The starting design is a helical minibinder of 79 residues, set against a copper chaperone from Acetobacteraceae, or possibly one domain of that protein. All structures and effects on binding described here are inferred by calculation, and none is measured.

Target: MIRFHIPNMTCGGCAKGVAATIRDADPQAEAQVDLEKREVTVERASLDAVALAEHLLRDGWHAERLGG

Starting design: SERELRRAFERMLREIRSPRLREEFRRFYEDMAREFGEEAERVRERGGEDAEREIRALYEAFYNAMRVRHRELLQRAAQ

The two are predicted to dock like this:
Amino acid sequence: MIRFHIPNMTCGGCAKGVAATIRDADPQAEAQVDLEKREVTVERASLDAVALAEHLLRDGWHAERLGG
Amino acid sequence: SERELRRAFERMLREIRSPRLREEFRRFYEDMAREFGEEAERVRERGGEDAEREIRALYEAFYNAMRVRHRELLQRAAQ
């Protein structure tokens, strides 16, 4: 389980964009978004947190890893 | 700017050939424009020296979401 805070995930459309970035990078992963906190939780990831963060950043999402 | 975002939307819309997917992209844009417009209004009401910077960041996020959604719809059209 990998978690990110994404300050620029400001609305529902942004949440869908974040989920699409994760799905493109890691097709087996499941993303769950909490829009009020601007957080995404990634389950069943085959990529590690560093790789997922790099994909998020390349699409313009300012991901910050949470929870160590 | 808002004007630049609308022009980008129109360019992206033309690249989608499916009428159904074009309508999906249009609805996405309209919903996003409403949500971001409401948030931009809240930022302006609070004011402060960072308001214009915050509004610019909102439009950047809007553009990011639009670009990713456009890529997703083009991928669906290719299936």

The binder meets the target with its second and third helices. On helix 2, Met32 rests against target Gly13, Phe36 against target Cys11 and Cys14, and Glu35 touches Cys11 while hydrogen bonding to the backbone of target Gly12.

On helix 3, Leu58 meets target Thr10, Asn64 and Ala65 lie against target Trp61, and Val68 contacts target Ala20 and Asp59. Binder Asn64 and Arg67 hydrogen bond to the target backbone at Gly60 and Asp59, respectively. Farther along, salt bridges join Arg71 to target Asp24 and Asp59, and Glu72 to target Arg23.

Each step makes one swap in the parent, meaning the best binder design so far.

## Step 1: Asn64 to Phe

Swapping Asn64 to Phe is predicted to be neutral, and the parent stays. The ring keeps contact with target Gly60 and Trp61 but gives up the hydrogen bond to Gly60. Added nonpolar surface may offset that loss.

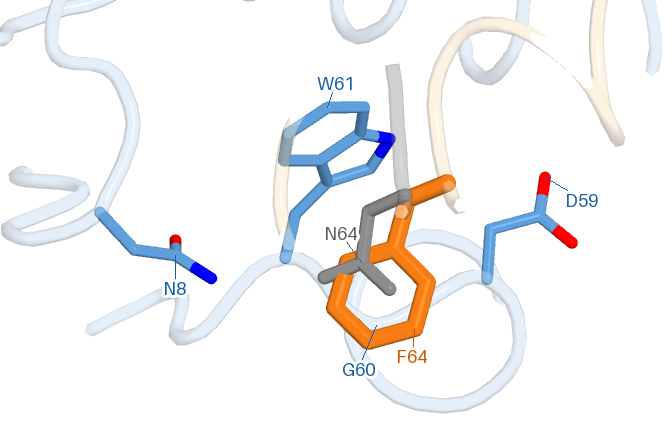
Asn64 to Phe, with the old side chain in gray, the new one in orange, and target Asn8, Asp59, Gly60 and Trp61 in blue. Each close-up shows one of several predicted models, with close polar atoms joined by dashes; the text counts only contacts that most of the models share.

## Step 2: Glu60 to Asp

Glu60 to Asp, on helix 3, is predicted to be harmless but brings no advantage, so it is not kept. Neither acid has a lasting contact with the target. Binder Asn64 gains a hydrogen bond to the backbone of target Asp59, without evident benefit.

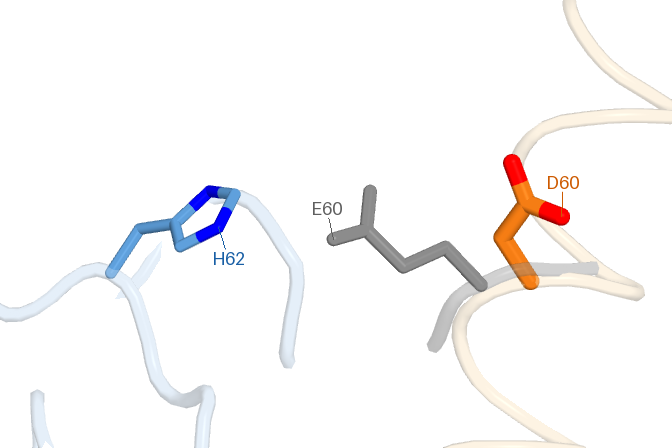
Glu60 to Asp, shown with target His62.

## Step 3: Arg71 to Val

The calculation disfavors Arg71 to Val, and the parent is retained. Arginine bridges target Asp24 and Asp59, whereas the variant cannot be placed reliably on the target. A short, uncharged side chain cannot pair with these acids, which probably accounts for the setback.

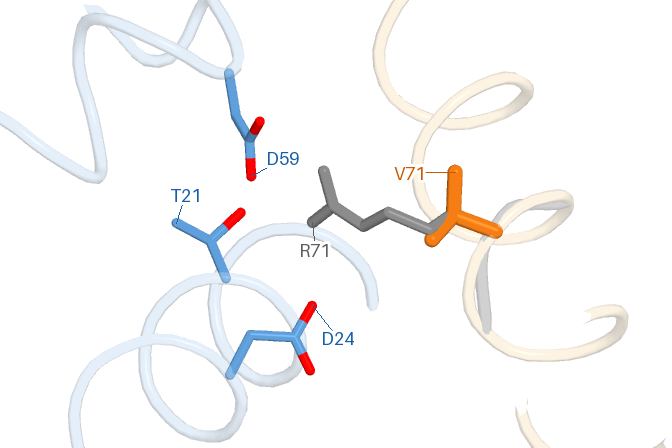
Arg71 to Val, laid onto the parent's pose, with target Thr21, Asp24 and Asp59.

## Step 4: Val68 to Arg

Val68 to Arg is predicted to be harmful and is dropped. Valine fits against target Ala20 and Asp59; with arginine, the binding arrangement becomes uncertain. Despite the nearby acid, a site that suits a compact hydrocarbon may lack room for a long, charged side chain.

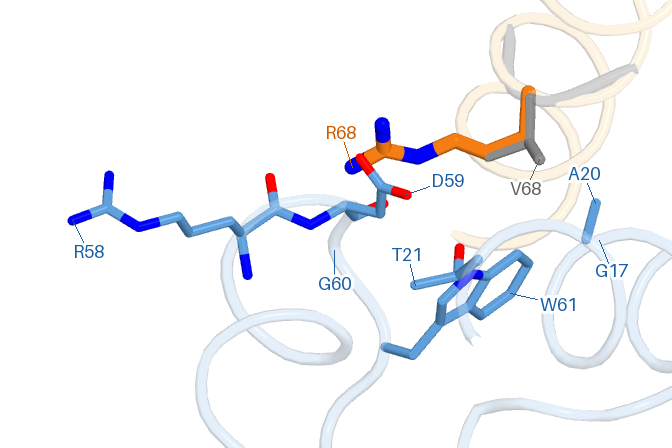
Val68 to Arg, superimposed on the parent's pose, with target residues including Gly17, Ala20, Asp59 and Trp61.

## Step 5: Arg69 to Ile

Arg69 to Ile, on helix 3, is predicted to be highly beneficial, and the variant becomes the parent. Arginine has no stable partner on the target, but isoleucine settles against target Lys16 and Gly17. Glycine leaves the surface of a helix exposed and lysine offers a hydrocarbon stem, so together they plausibly form a seat for a nonpolar group. Binder Asn64 also gains a hydrogen bond to the backbone of target Asp59.

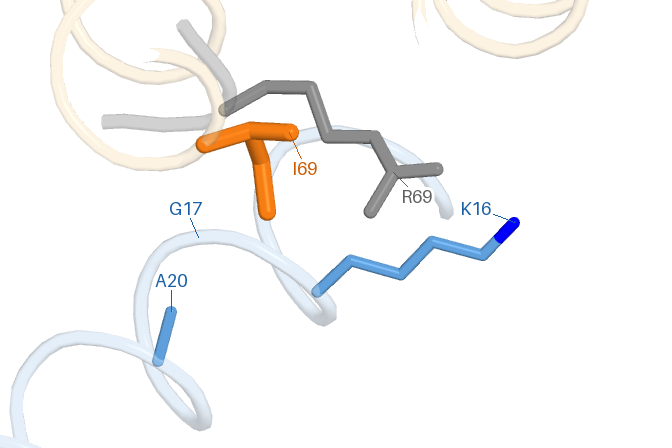
Arg69 to Ile, with target Lys16, Gly17 and Ala20.

## Step 6: Ala65 to Ile

Ala65 to Ile is strongly disfavored by the calculation, so alanine stays. Its methyl group lies against target Trp61, and the isoleucine variant yields no trustworthy placement. The likely reason is crowding where the two proteins approach closely.

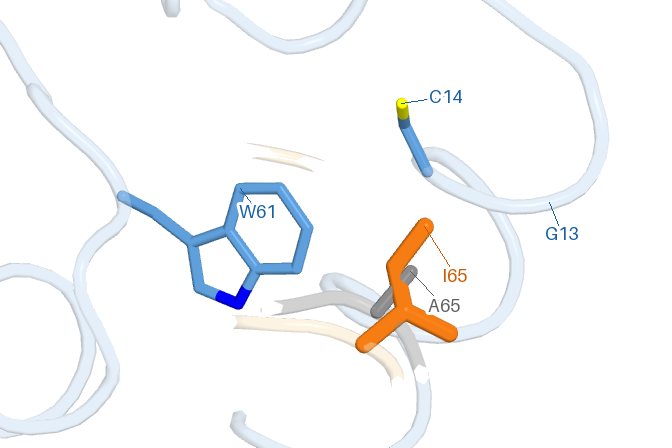
Ala65 to Ile, with target Gly13, Cys14 and Trp61.

## Step 7: Ile69 to Gln

Changing Ile69 to Gln is predicted to be very harmful, and the parent keeps isoleucine. Glutamine fails to hold the contacts with target Lys16 and Gly17. Nearby, binder Ala65 loses target Trp61, Val68 shifts from target Ala20 to Trp61, and Glu72 comes near the like charge of target Asp24. Since arginine also serves poorly at position 69, a nonpolar side chain there appears to help seat this stretch of helix.

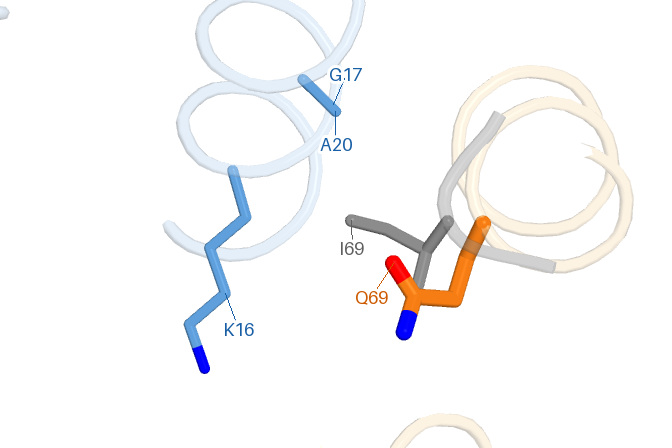
Ile69 to Gln, with target Lys16, Gly17 and Ala20.

## Step 8: Glu72 to Ile

Glu72 to Ile is predicted to be strongly deleterious and is set aside. The salt bridge to target Arg23 gives way to a nonpolar contact with target Ala20. Binder Ile69 also loses target Gly17, and Gln75 loses a hydrogen bond to target Asp24. The new contact seems a poor substitute for charge pairing at this end of the site.

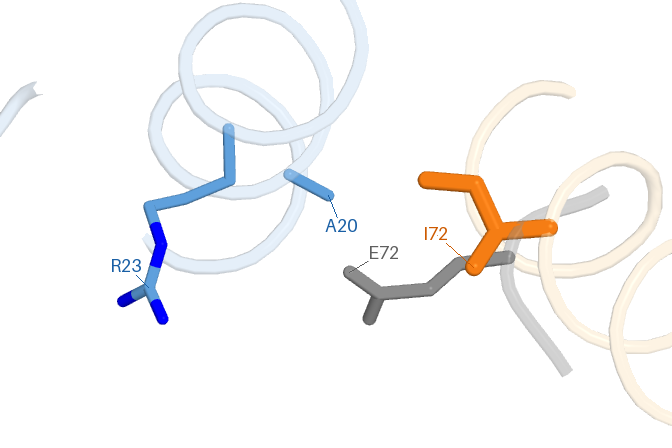
Glu72 to Ile, with target Ala20 and Arg23.

## Step 9: Phe36 to Val

The calculation favors Phe36 to Val, which joins Ile69 in a new parent. Although the ring touches the target's cysteines in the starting design, it has no persistent contact by this stage. Valine only grazes target Cys11. A smaller side chain may let helix 2 sit more comfortably, but so slight a contact does not by itself explain the gain.

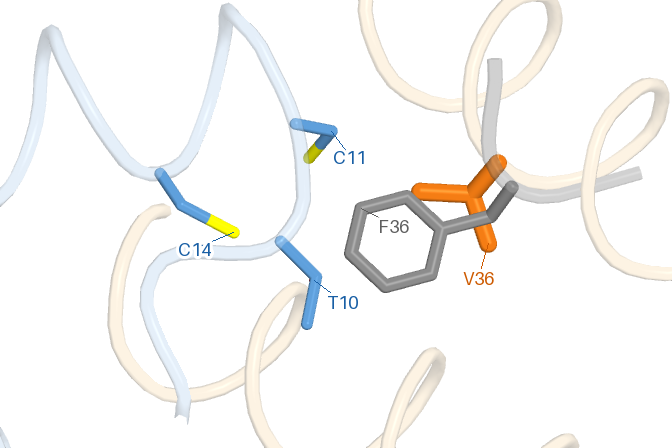
Phe36 to Val, with target Thr10, Cys11 and Cys14.

## Step 10: Ala65 to Lys

Ala65 to Lys is predicted to be very harmful and is not adopted. Where alanine sits against target Trp61, lysine leaves the complex without a dependable arrangement. Both nonpolar isoleucine and charged lysine fare badly here, suggesting that size is the shared problem.

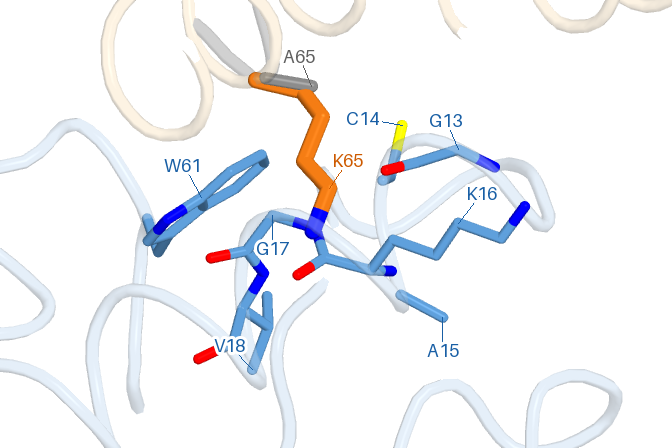
Ala65 to Lys, laid onto the parent's pose, with target Gly13 through Val18 and Trp61.

## Step 11: Glu35 to Leu

The calculation strongly disfavors Glu35 to Leu, and glutamate remains. In the parent it touches target Cys11 and hydrogen bonds to the target backbone, here at Gly13. Leucine maintains neither interaction, and binder Phe28 and Met32 lose their respective contacts with target Lys16 and Cys14. A carboxylate can accept hydrogen bonds from backbone amides, and may thereby help position helix 2.

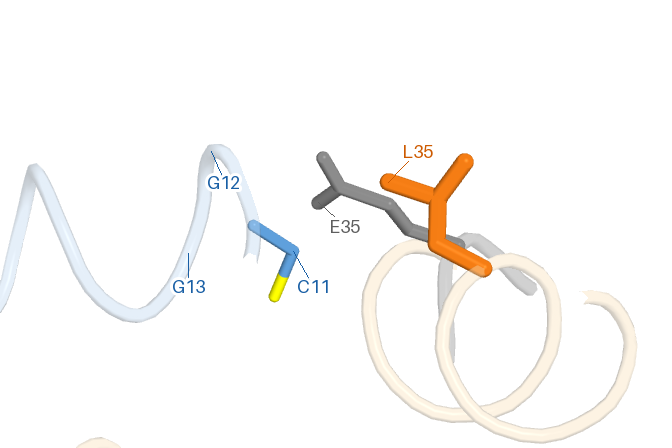
Glu35 to Leu, with target Cys11, Gly12 and Gly13.

## Step 12: Phe62 to Ala

Phe62 to Ala, on helix 3, is predicted to be helpful and is carried forward. The ring has no consistent contact with the target, and alanine merely brushes target Cys14. Binder Val36 now rests against target Cys11, while Met32 loses target Cys14 and Glu35 its hydrogen bond to target Gly13. Removing bulk may let the helices resettle, though these mixed changes leave the cause unclear.

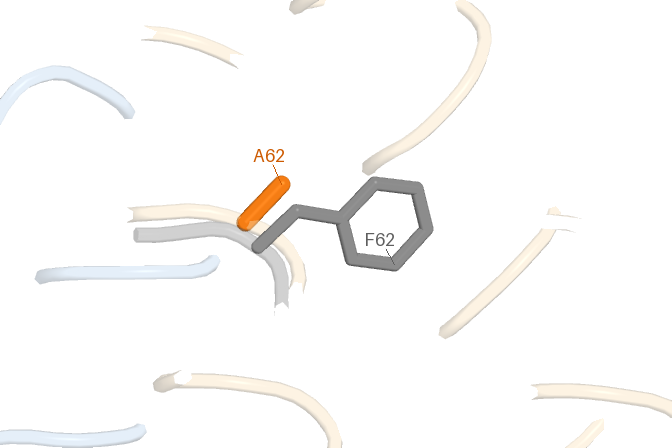
Phe62 to Ala, with no target residue near enough to be drawn.

## Step 13: Arg67 to Lys

Arg67 to Lys is predicted to be neutral, leaving the parent unchanged. Arginine's hydrogen bond to the backbone of target Asp59 disappears, and lysine finds no lasting contact. That bond apparently contributes little, at least when the positive charge is preserved.

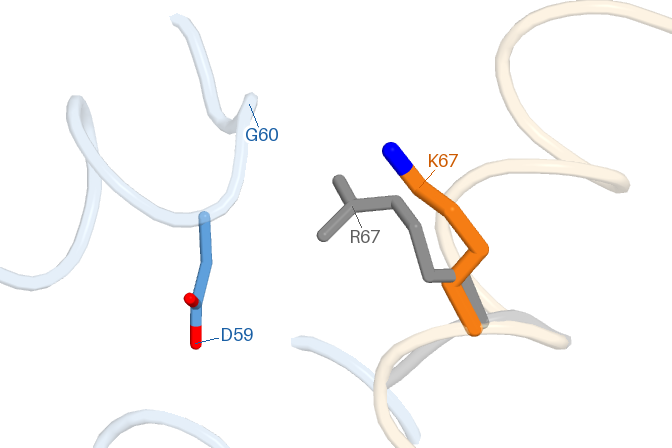
Arg67 to Lys, with target Asp59 and Gly60.

## Step 14: Ala65 to Gly

The calculation neither favors nor disfavors Ala65 to Gly, so alanine is retained. Its contact with target Trp61 is replaced by glancing approaches to target Gly13, Gly17 and Trp61, and binder Met32 loses target Cys11. Taken with isoleucine and lysine, this suggests that smallness matters more here than the methyl group itself.

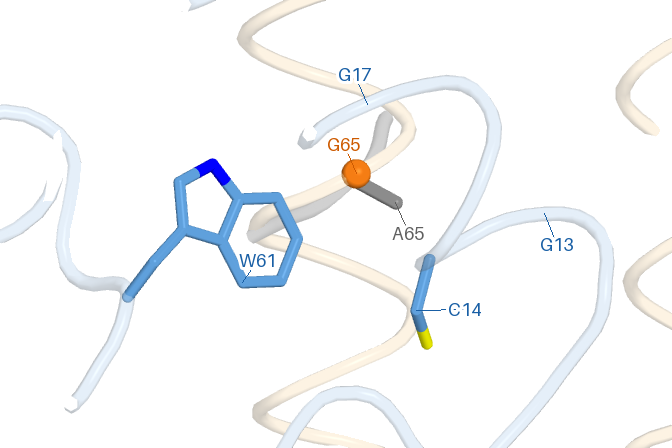
Ala65 to Gly, with target Gly13, Cys14, Gly17 and Trp61.

## Step 15: Leu58 to Phe

Leu58 to Phe is predicted to be harmless, without displacing the parent. Both side chains lie against target Thr10, which seems to accept an aliphatic or an aromatic neighbor about equally.

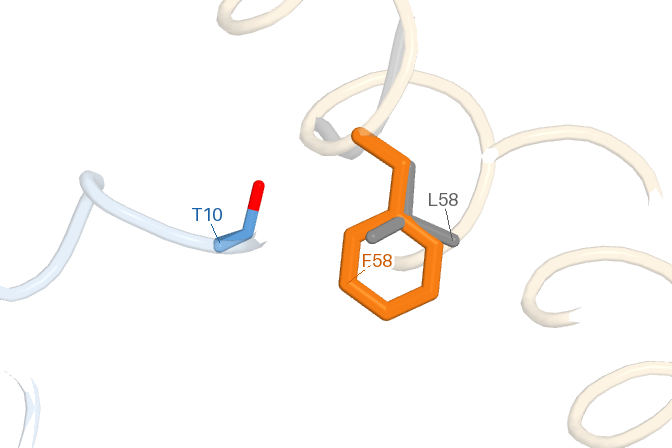
Leu58 to Phe, with target Thr10.

## Step 16: Gln75 to Ile

For Gln75 to Ile the predicted effect is neutral, and the parent stands. Either residue only skims target Asp24, so this position near the end of helix 3 probably lies at the margin of the interface.

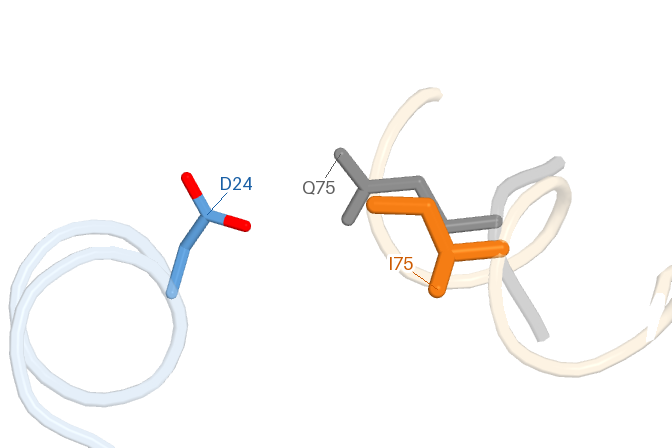
Gln75 to Ile, with target Asp24.

## The resulting design

The best design of the series carries Arg69 to Ile, Phe36 to Val and Phe62 to Ala. The calculation strongly favors it over the start and predicts its interface with confidence.

Final design: SERELRRAFERMLREIRSPRLREEFRRFYEDMAREVGEEAERVRERGGEDAEREIRALYEAAYNAMRVIHRELLQRAAQ

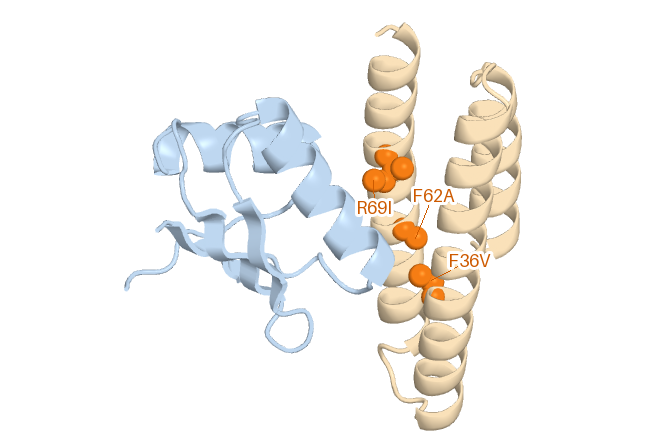
The whole final complex, with the target in pale blue, the binder in pale orange and the side chains that differ from the start as orange spheres.

## What this target wants from a binder

The predictions favor a compact, nonpolar center on helix 3: isoleucine at 69 against target Lys16 and Gly17, valine at 68 against target Gly17, Ala20 and Asp59, and alanine or glycine at 65 beside target Trp61. Next to it they favor complementary charges, with Arg71 facing target Asp24 and Asp59, and Glu72 facing target Arg23.

Near the target's cysteines, the preference is for glutamate at 35, which hydrogen bonds to the backbone of target Gly12 in the final model, and for valine at 36 and alanine at 62 over phenylalanine. Binder Phe28 and Met32 add contacts around target Gly13, though neither is varied. Positions 58, 60, 64, 67 and 75 each tolerate the one alternative tried.

The calculations argue against bulk at 65, arginine at 68, arginine or glutamine at 69, and hydrocarbon side chains in place of the charged ones at 35, 71 and 72.